# Designing a minibinder for a gene transfer agent protein

How do you cover an oily patch that is ringed with charges? The target, a gene transfer agent protein from Alphaproteobacteria, offers a site where helix meets strand, with leucines and a phenylalanine lying among arginines and acidic side chains. Burying nonpolar surface is generally favorable, but stripping water from a charge is costly unless it gains a partner.

Target sequence, possibly one domain of the protein: MSEAGFAAINQAIKAHLLADGALMGGLKGVFDEPDHRARLPYAIIGPHSISDWSAQNLDGTNWRITIRVFSRHPANREVLLLADQIRARLLDGGLAIEGWHLAHLQFEGLQSLRDGDGVSQAQLRFKALIHRL

The starting binder, a helical design of 83 residues: DEKLSEEEKDRFYEVVILYRMIKSSGGSGEESLEEQVEEFLRENLGKFFEEFLKFLEQNFDFKSKNFDYKKFFADIDKFLDAQ

This is the structural model for those sequences.
């Protein structure tokens, strides 16, 4: 259940983001897994989790969707700008997940992180209600 | 000096972008988040808090598909420098 759903939503998010030419003018890539060879700035889809176990026994489940954006220091404004563009793209109503129905997708929050190796990170969080078709 | 350090500006921009995200998304799924954002802004702006929110609402269309981030950050810089 969750592994198949996570794979499906990762594929859908990746395709949806890559199809946005303006967004991809700013991002060097969108990935499912960390890749230390990737050129900044980039986004990583995940990790995701089930947000409420009590919903698992119904037709749909509540998931927490995470997207992490990375940019080089001192470009804090760049990572924030890219995060907002990703949020807007995901919420445009066009996200479709093969084999699943996305009943609801809602912005939850943003957290900015700074590390010591010259990379800034922003984490976007969403709540999703999805049903297997 | 009344000017913010680069670290303080970075935190402020993070919170202001979060404010935009909340407004352009029709709210946040985390119920207390909007309150936390407003409390941060109130604490850091003091008596200028209401003026700042009015400035944001009057100068930016958070629903626009053509949001000008460069202008957004530059205008915020000017607002902060004027305080």
């Amino acid at each position: 259940m969750s592994e198949a759903g996570f794979a499906a939503i990762n594929q859908a998010i990746k395709a949806h983001l890559l199809a946005d030419g303006a967004l991809m003018g700013g991002l060097k890539g969108v990935f499912d897994e960390p890749d230390h060879r990737a050129r900044l700035p980039y986004a990583i889809i995940g990790p995701h989790s089930i947000s409420d176990w009590s919903a698992q026994n119904l037709d749909g489940t509540n998931w927490r969707i995470t997207i992490r954006v990375f940019s080089r220091h001192p470009a804090n404004r760049e990572v924030l700008l890219l995060a907002d563009q990703i949020r807007a793209r995901l919420l445009d109503g066009g996200l479709a997940i093969e084999g699943w129905h996305l009943a609801h997708l809602q912005f939850e929050g943003l957290q900015s992180l700074r590390d010591g190796d010259g990379v800034s990170q922003a984490q976007l969080r969403f709540k999703a209600l999805i049903h297997r078709l | 000096d009344e000017k913010l350090s680069e670290e303080e500006k970075d935190r402020f921009y993070e919170v202001v972008i979060l404010y935009r995200m909340i407004k352009s998304s029709g709210g946040s799924g985390e119920e207390s988040l909007e309150e936390q954002v407003e409390e941060f802004l109130r604490e850091n702006l003091g008596k200028f808090f209401e003026e700042f929110l009015k400035f944001l609402e009057q100068n930016f269309d958070f629903k626009s598909k053509n949001f000008d981030y460069k202008k957004f950050f530059a205008d915020i810089d000017k607002f902060l420098d004027a305080q």

All structures and effects on binding described here come from a computer model, not from experiments. Each variant is built on the running best and compared with it.

## 1. R20A, I22S and Y69R

Binder Arg20 forms a salt bridge with target Asp84, and binder Ile22 grazes target Phe107. Binder Tyr69 rests on the target's Leu81, Asp84 and Gln85, hydrogen-bonding to the aspartate. What do R20A, I22S and Y69R do together?

Result: The variant scores far below the starting design and has no reliable bound structure. Replacing both polar partners of target Asp84 may be responsible, though the substitutions cannot be separated.

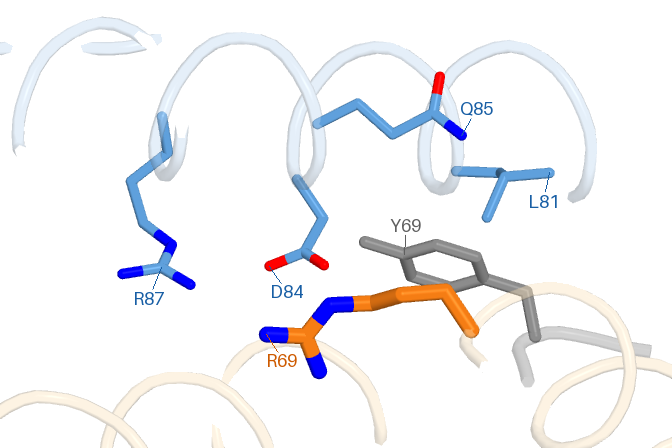
Y69R beside target Leu81, Asp84, Gln85 and Arg87, with the old side chain gray, the new one orange and target residues blue. Each close-up shows one of several predicted models, with close polar atoms joined by dashes; only those that persist from model to model count as bonds in the text.

## 2. S28P

In the loop after the binder's first helix, Ser28 hydrogen-bonds to the backbone of target Glu108. How does S28P fare?

Result: It scores below the running best. The proline only brushes target Gln106, and the binder loses Ser25's packing and Glu30's salt bridge. Proline cannot donate a hydrogen bond, and its ring probably reshapes the loop.

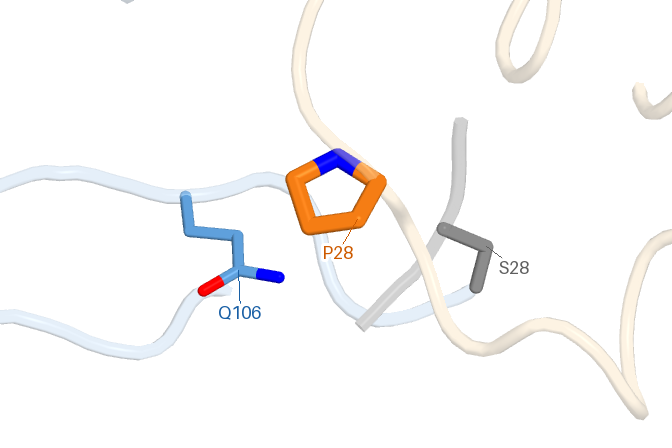
S28P near target Gln106, with the old binder overlaid on the new pose.

## 3. E30R

Binder Glu30 makes a salt bridge with target Arg125. What follows when E30R reverses its charge?

Result: This variant scores below the running best. The arginine lies against target Glu108, but binder Ser28 and Gly29 lose their hydrogen bonds to the target backbone. Repulsion from target Arg125 may displace the loop.

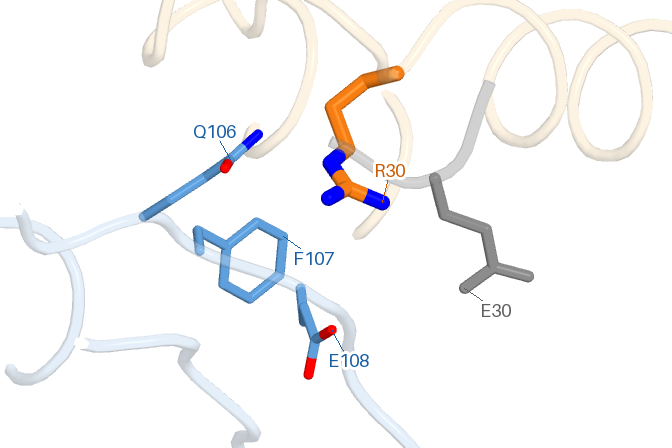
E30R by target Gln106, Phe107 and Glu108, with the old binder overlaid on the new pose.

## 4. E14Q, M21T and G27L

Binder Glu14 hydrogen-bonds to target Ser112, and binder Gly27 skims target Phe107. Binder Met21 sits among the target's Ala83, Asp84, Arg87, Phe107, Leu110 and Leu124. Where do E14Q, M21T and G27L leave the design?

Result: It scores far below the running best, and the model cannot place it with confidence. Threonine seems too short to fill methionine's pocket, but the other substitutions may contribute.

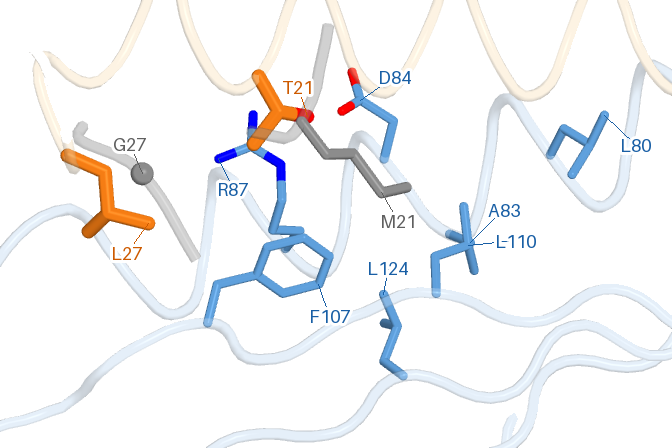
M21T and G27L with target residues including Ala83, Phe107, Leu110 and Leu124.

## 5. Y13F, I17K and L18M

Binder Tyr13 hydrogen-bonds to target Arg77, while binder Ile17 and Leu18 touch target Leu80 and Phe107, respectively. What would you expect from Y13F, I17K and L18M?

Result: The combination scores far below the running best, with no dependable binding arrangement. Burying lysine's charge against a leucine is one plausible cause.

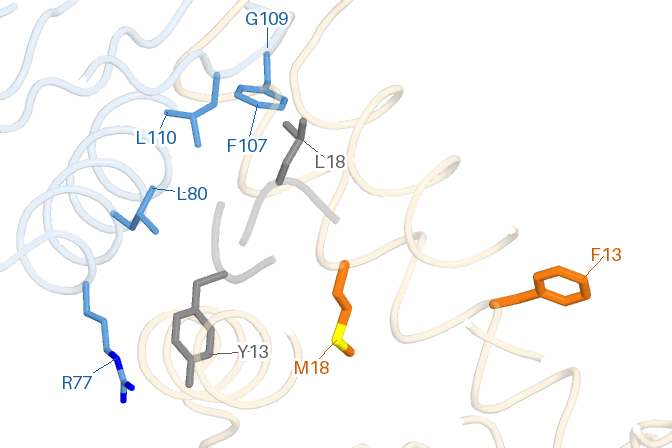
L18M and Y13F near target Arg77, Leu80, Phe107 and Leu110, with the variant superimposed on the earlier pose.

## 6. I17M

Binder Ile17, on the first helix, leans on target Leu80. What happens when I17M trades its branched side chain for a longer, unbranched one?

Result: The variant scores far above the starting design and becomes the running best. Methionine keeps target Leu80 and also reaches target Asp84 and Leu110. Its flexibility probably lets it fill space between helix and strand without burying a charge.

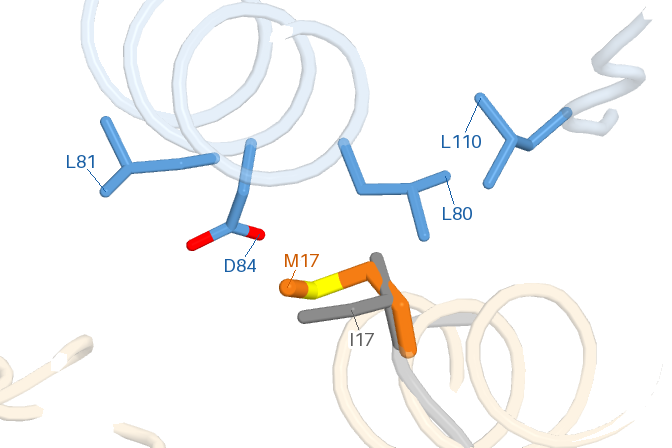
I17M among target Leu80, Leu81, Asp84 and Leu110.

## 7. E14T, M17R and S25T

Binder Met17 now spans target Leu80, Asp84 and Leu110. Binder Glu14 and Ser25 hydrogen-bond to target Ser112 and Arg87, respectively. How do E14T, M17R and S25T compare?

Result: Together they score far below the running best, leaving the binder's placement uncertain. As with lysine, a charge at binder position 17 may suit the leucines poorly, though neither is tested alone.

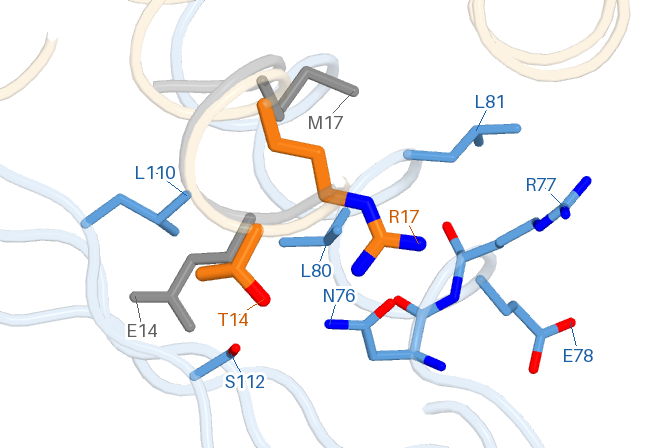
E14T and M17R near target Leu80, Leu110 and Ser112, with the variant superimposed on the earlier pose.

## 8. Q58K

Gln58, on the binder's third helix, makes no lasting contact with the target. Does Q58K matter?

Result: It scores about level with the running best and is not kept. Lysine also stays clear of the target, which likely explains the indifference.

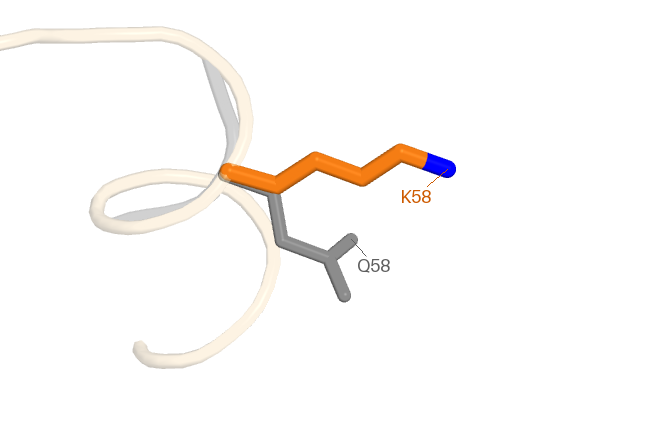
Q58K, with no target residue near enough to draw.

## 9. F73M

Phe73, on the binder's fourth helix, lies against target Arg77. What does F73M bring?

Result: The variant scores far below the running best. Methionine only grazes target Arg77 and Leu81, suggesting that a flat ring gives the arginine a surface that a flexible chain cannot.

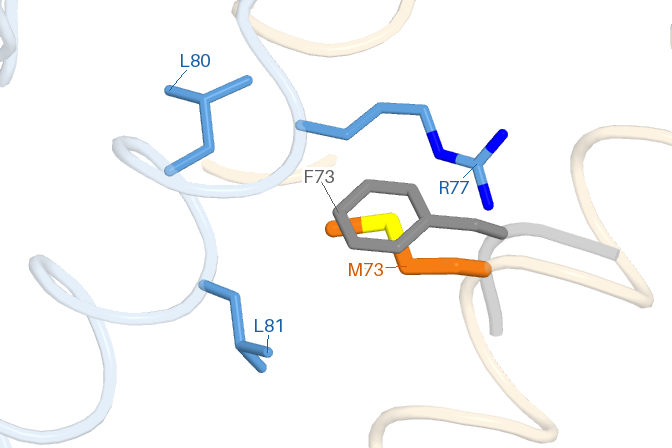
F73M beside target Arg77, Leu80 and Leu81.

## 10. E14S, G27D and D77K

Binder Glu14 contacts target Gln111 and Ser112, binder Gly27 skims target Phe107, and binder Asp77 pairs with target Arg77. What is the net effect of E14S, G27D and D77K?

Result: They score roughly even with the running best, which stays. The serine meets target Leu80, the aspartate brushes target Gln106, and the lysine finds no steady partner. The binder's loop loses its hydrogen bonds and salt bridge, while its Phe73 gains target Leu80. New packing may offset the polar losses.

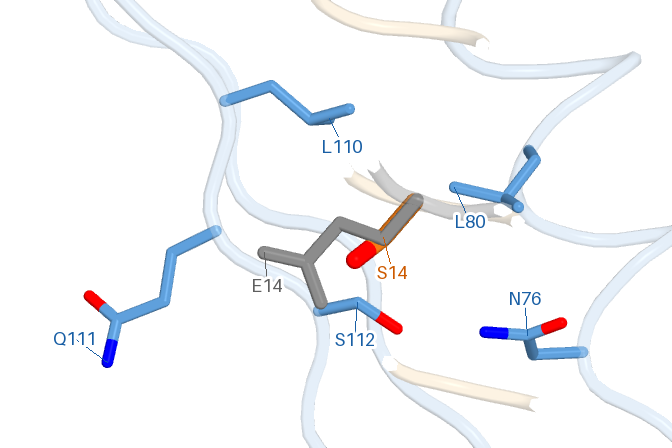
E14S among target Asn76, Leu80, Leu110, Gln111 and Ser112.

## 11. D10W, S25Y and Y69E

Binder Asp10 engages target Asn76 and Arg114, binder Ser25 touches target Arg87 and Phe107, and binder Tyr69 covers target Leu81, Asp84 and Gln85. How does the design respond to D10W, S25Y and Y69E?

Result: It scores far below the running best, and no trustworthy complex emerges. The glutamate could repel target Asp84, or the new tyrosine could crowd a space suited to serine.

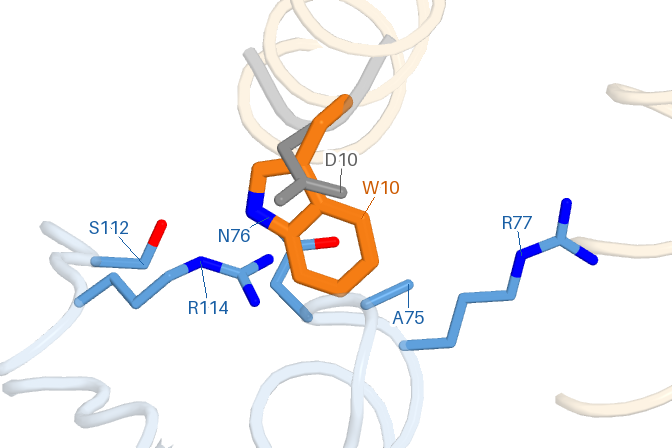
D10W near target Asn76, Arg77 and Arg114, with the variant superimposed on the earlier pose.

## 12. F72L

Binder Phe72, on the fourth helix, has no persistent target contact. What comes of F72L?

Result: The variant scores on a par with the running best and is set aside. Leucine likewise stays off the target, although binder Glu14 picks up target Leu80. Either nonpolar side chain seems adequate.

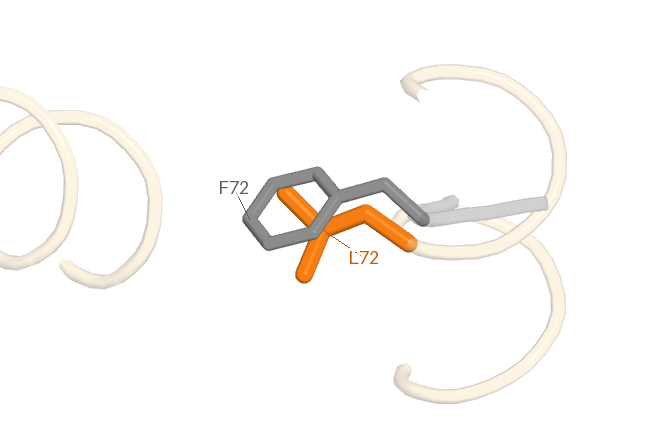
F72L, with no target residue within drawing range.

## 13. Y13M, R20K and A82S

Binder Tyr13 lies along target Arg77 and hydrogen-bonds to it. Binder Arg20 pairs with target Asp84 near the like charge of target Arg87, and binder Ala82 is off the interface. Where do Y13M, R20K and A82S land?

Result: They score above the running best, and all are carried forward. Methionine touches target Arg77 and Leu80, lysine keeps the salt bridge, and serine remains off the interface. Binder Asp10 gains a salt bridge to target Arg77, and binder Phe73 reaches target Leu81. Better coverage of the leucines may explain the gain, but no substitution is isolated.

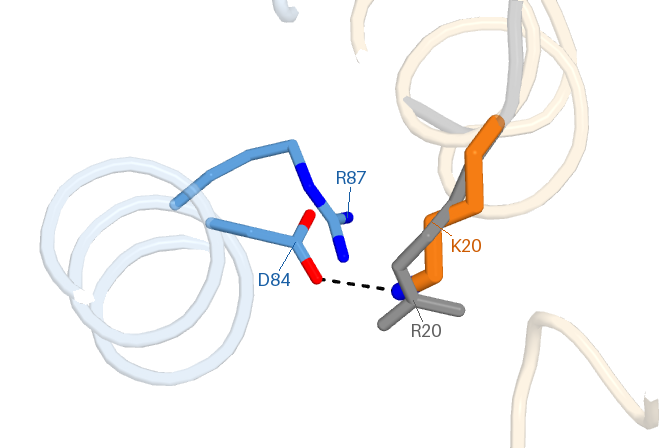
R20K beside target Asp84 and Arg87.

## 14. D10W, M13E and L18M

Binder Asp10 bridges target Arg77 and Arg114, binder Met13 touches target Arg77 and Leu80, and binder Leu18 covers target Phe107, Gly109 and Leu110. What happens with D10W, M13E and L18M?

Result: This set scores below the running best. Tryptophan spreads over target Asn76 and Ser112 through Arg114, glutamate pairs with target Arg77, and methionine retains only target Leu110. The new contacts apparently fail to repay the lost salt bridges and nonpolar packing.

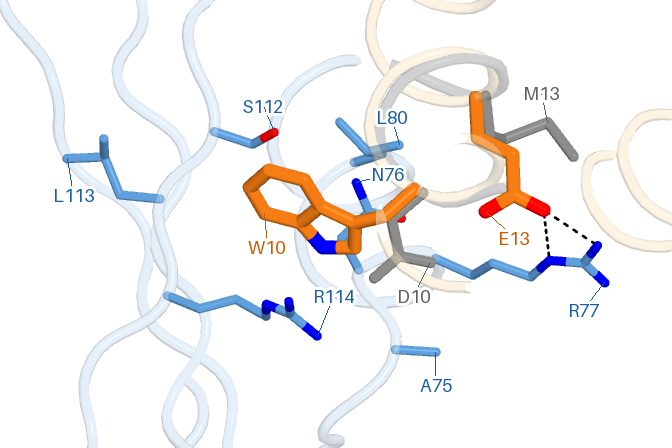
D10W and M13E with target residues including Asn76, Arg77, Leu80 and Arg114.

## 15. E14S

Binder Glu14 rests on target Gln111 and hydrogen-bonds to target Ser112. What does E14S do alone?

Result: It scores about the same as the running best, so glutamate stays. Serine touches target Leu80 instead, suggesting that those hydrogen bonds are replaceable.

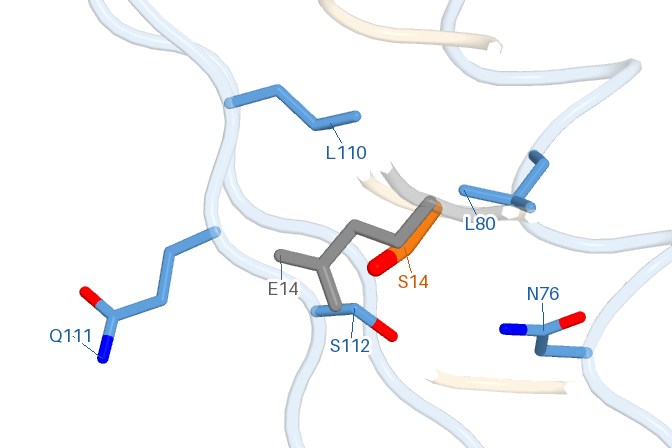
E14S near target Leu80, Gln111 and Ser112.

## 16. L33H

Leu33, on the binder's second helix, lightly touches target Glu108 and Gly109. How does L33H perform?

Result: The variant scores below the running best. Histidine hydrogen-bonds to the backbone of target Glu108, but binder Ser28 shifts from there to target Gln106, and binder Glu30 loses its salt bridge. The new bond seems to come at the loop's expense.

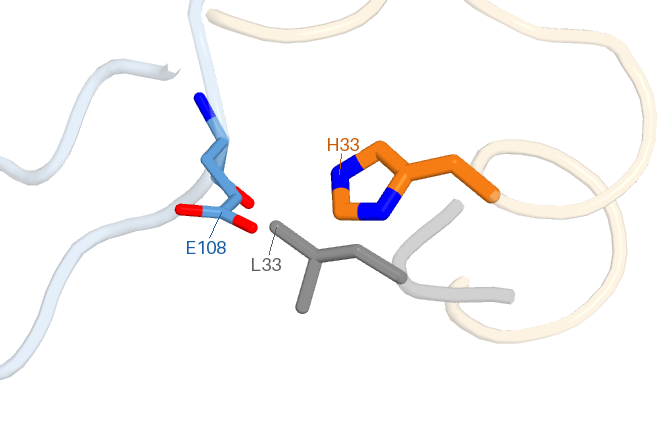
L33H by target Glu108, with the old binder overlaid on the new pose.

## 17. I22E

Binder Ile22 makes only glancing contact with target Phe107. What is your prediction for I22E?

Result: It scores far below the running best. Glutamate makes the same faint contact, yet binder Ser25, Ser28 and Gly29 lose their contacts with the target strand. Isoleucine may support the loop from within the binder, which would also fit the variant containing I22S.

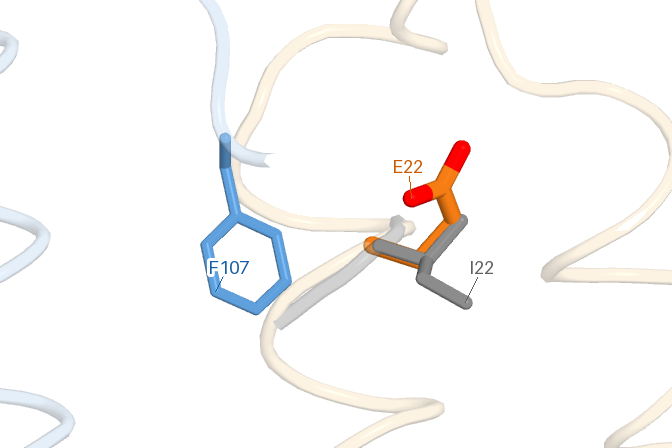
I22E beside target Phe107.

## What this target wants

The best design is variant 13, which carries Y13M, I17M, R20K and A82S and scores far above the start.

Its sequence: DEKLSEEEKDRFMEVVMLYKMIKSSGGSGEESLEEQVEEFLRENLGKFFEEFLKFLEQNFDFKSKNFDYKKFFADIDKFLDSQ

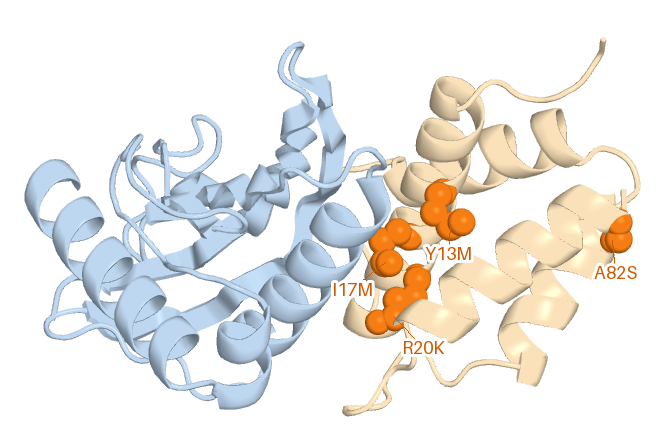
The final complex, with the target pale blue, the binder pale orange and side chains that differ from the start as orange spheres.

The predictions favor a nonpolar stripe of binder Met13, Met17, Leu18 and Met21 over target Leu80, Phe107 and Leu110. Methionine at binder position 17 gives the clearest gain in predicted binding. On the fourth helix, they favor an aromatic ring at binder position 73 against target Arg77. Binder Tyr69 also looks worth keeping, although it, like Met21, is changed only in combinations.

Around that core, the favored design matches charges: binder Asp10 with target Arg77 and Arg114, binder Lys20 with target Asp84, and binder Glu30 with target Arg125. Binder positions 14, 58 and 72 tolerate the single substitutions tried.

The predictions argue against a charge at binder position 22 and, less directly, at 17. They also favor keeping binder Ser28, Glu30 and Leu33, since variants that loosen the loop from the target strand usually, though not always, score below the running best.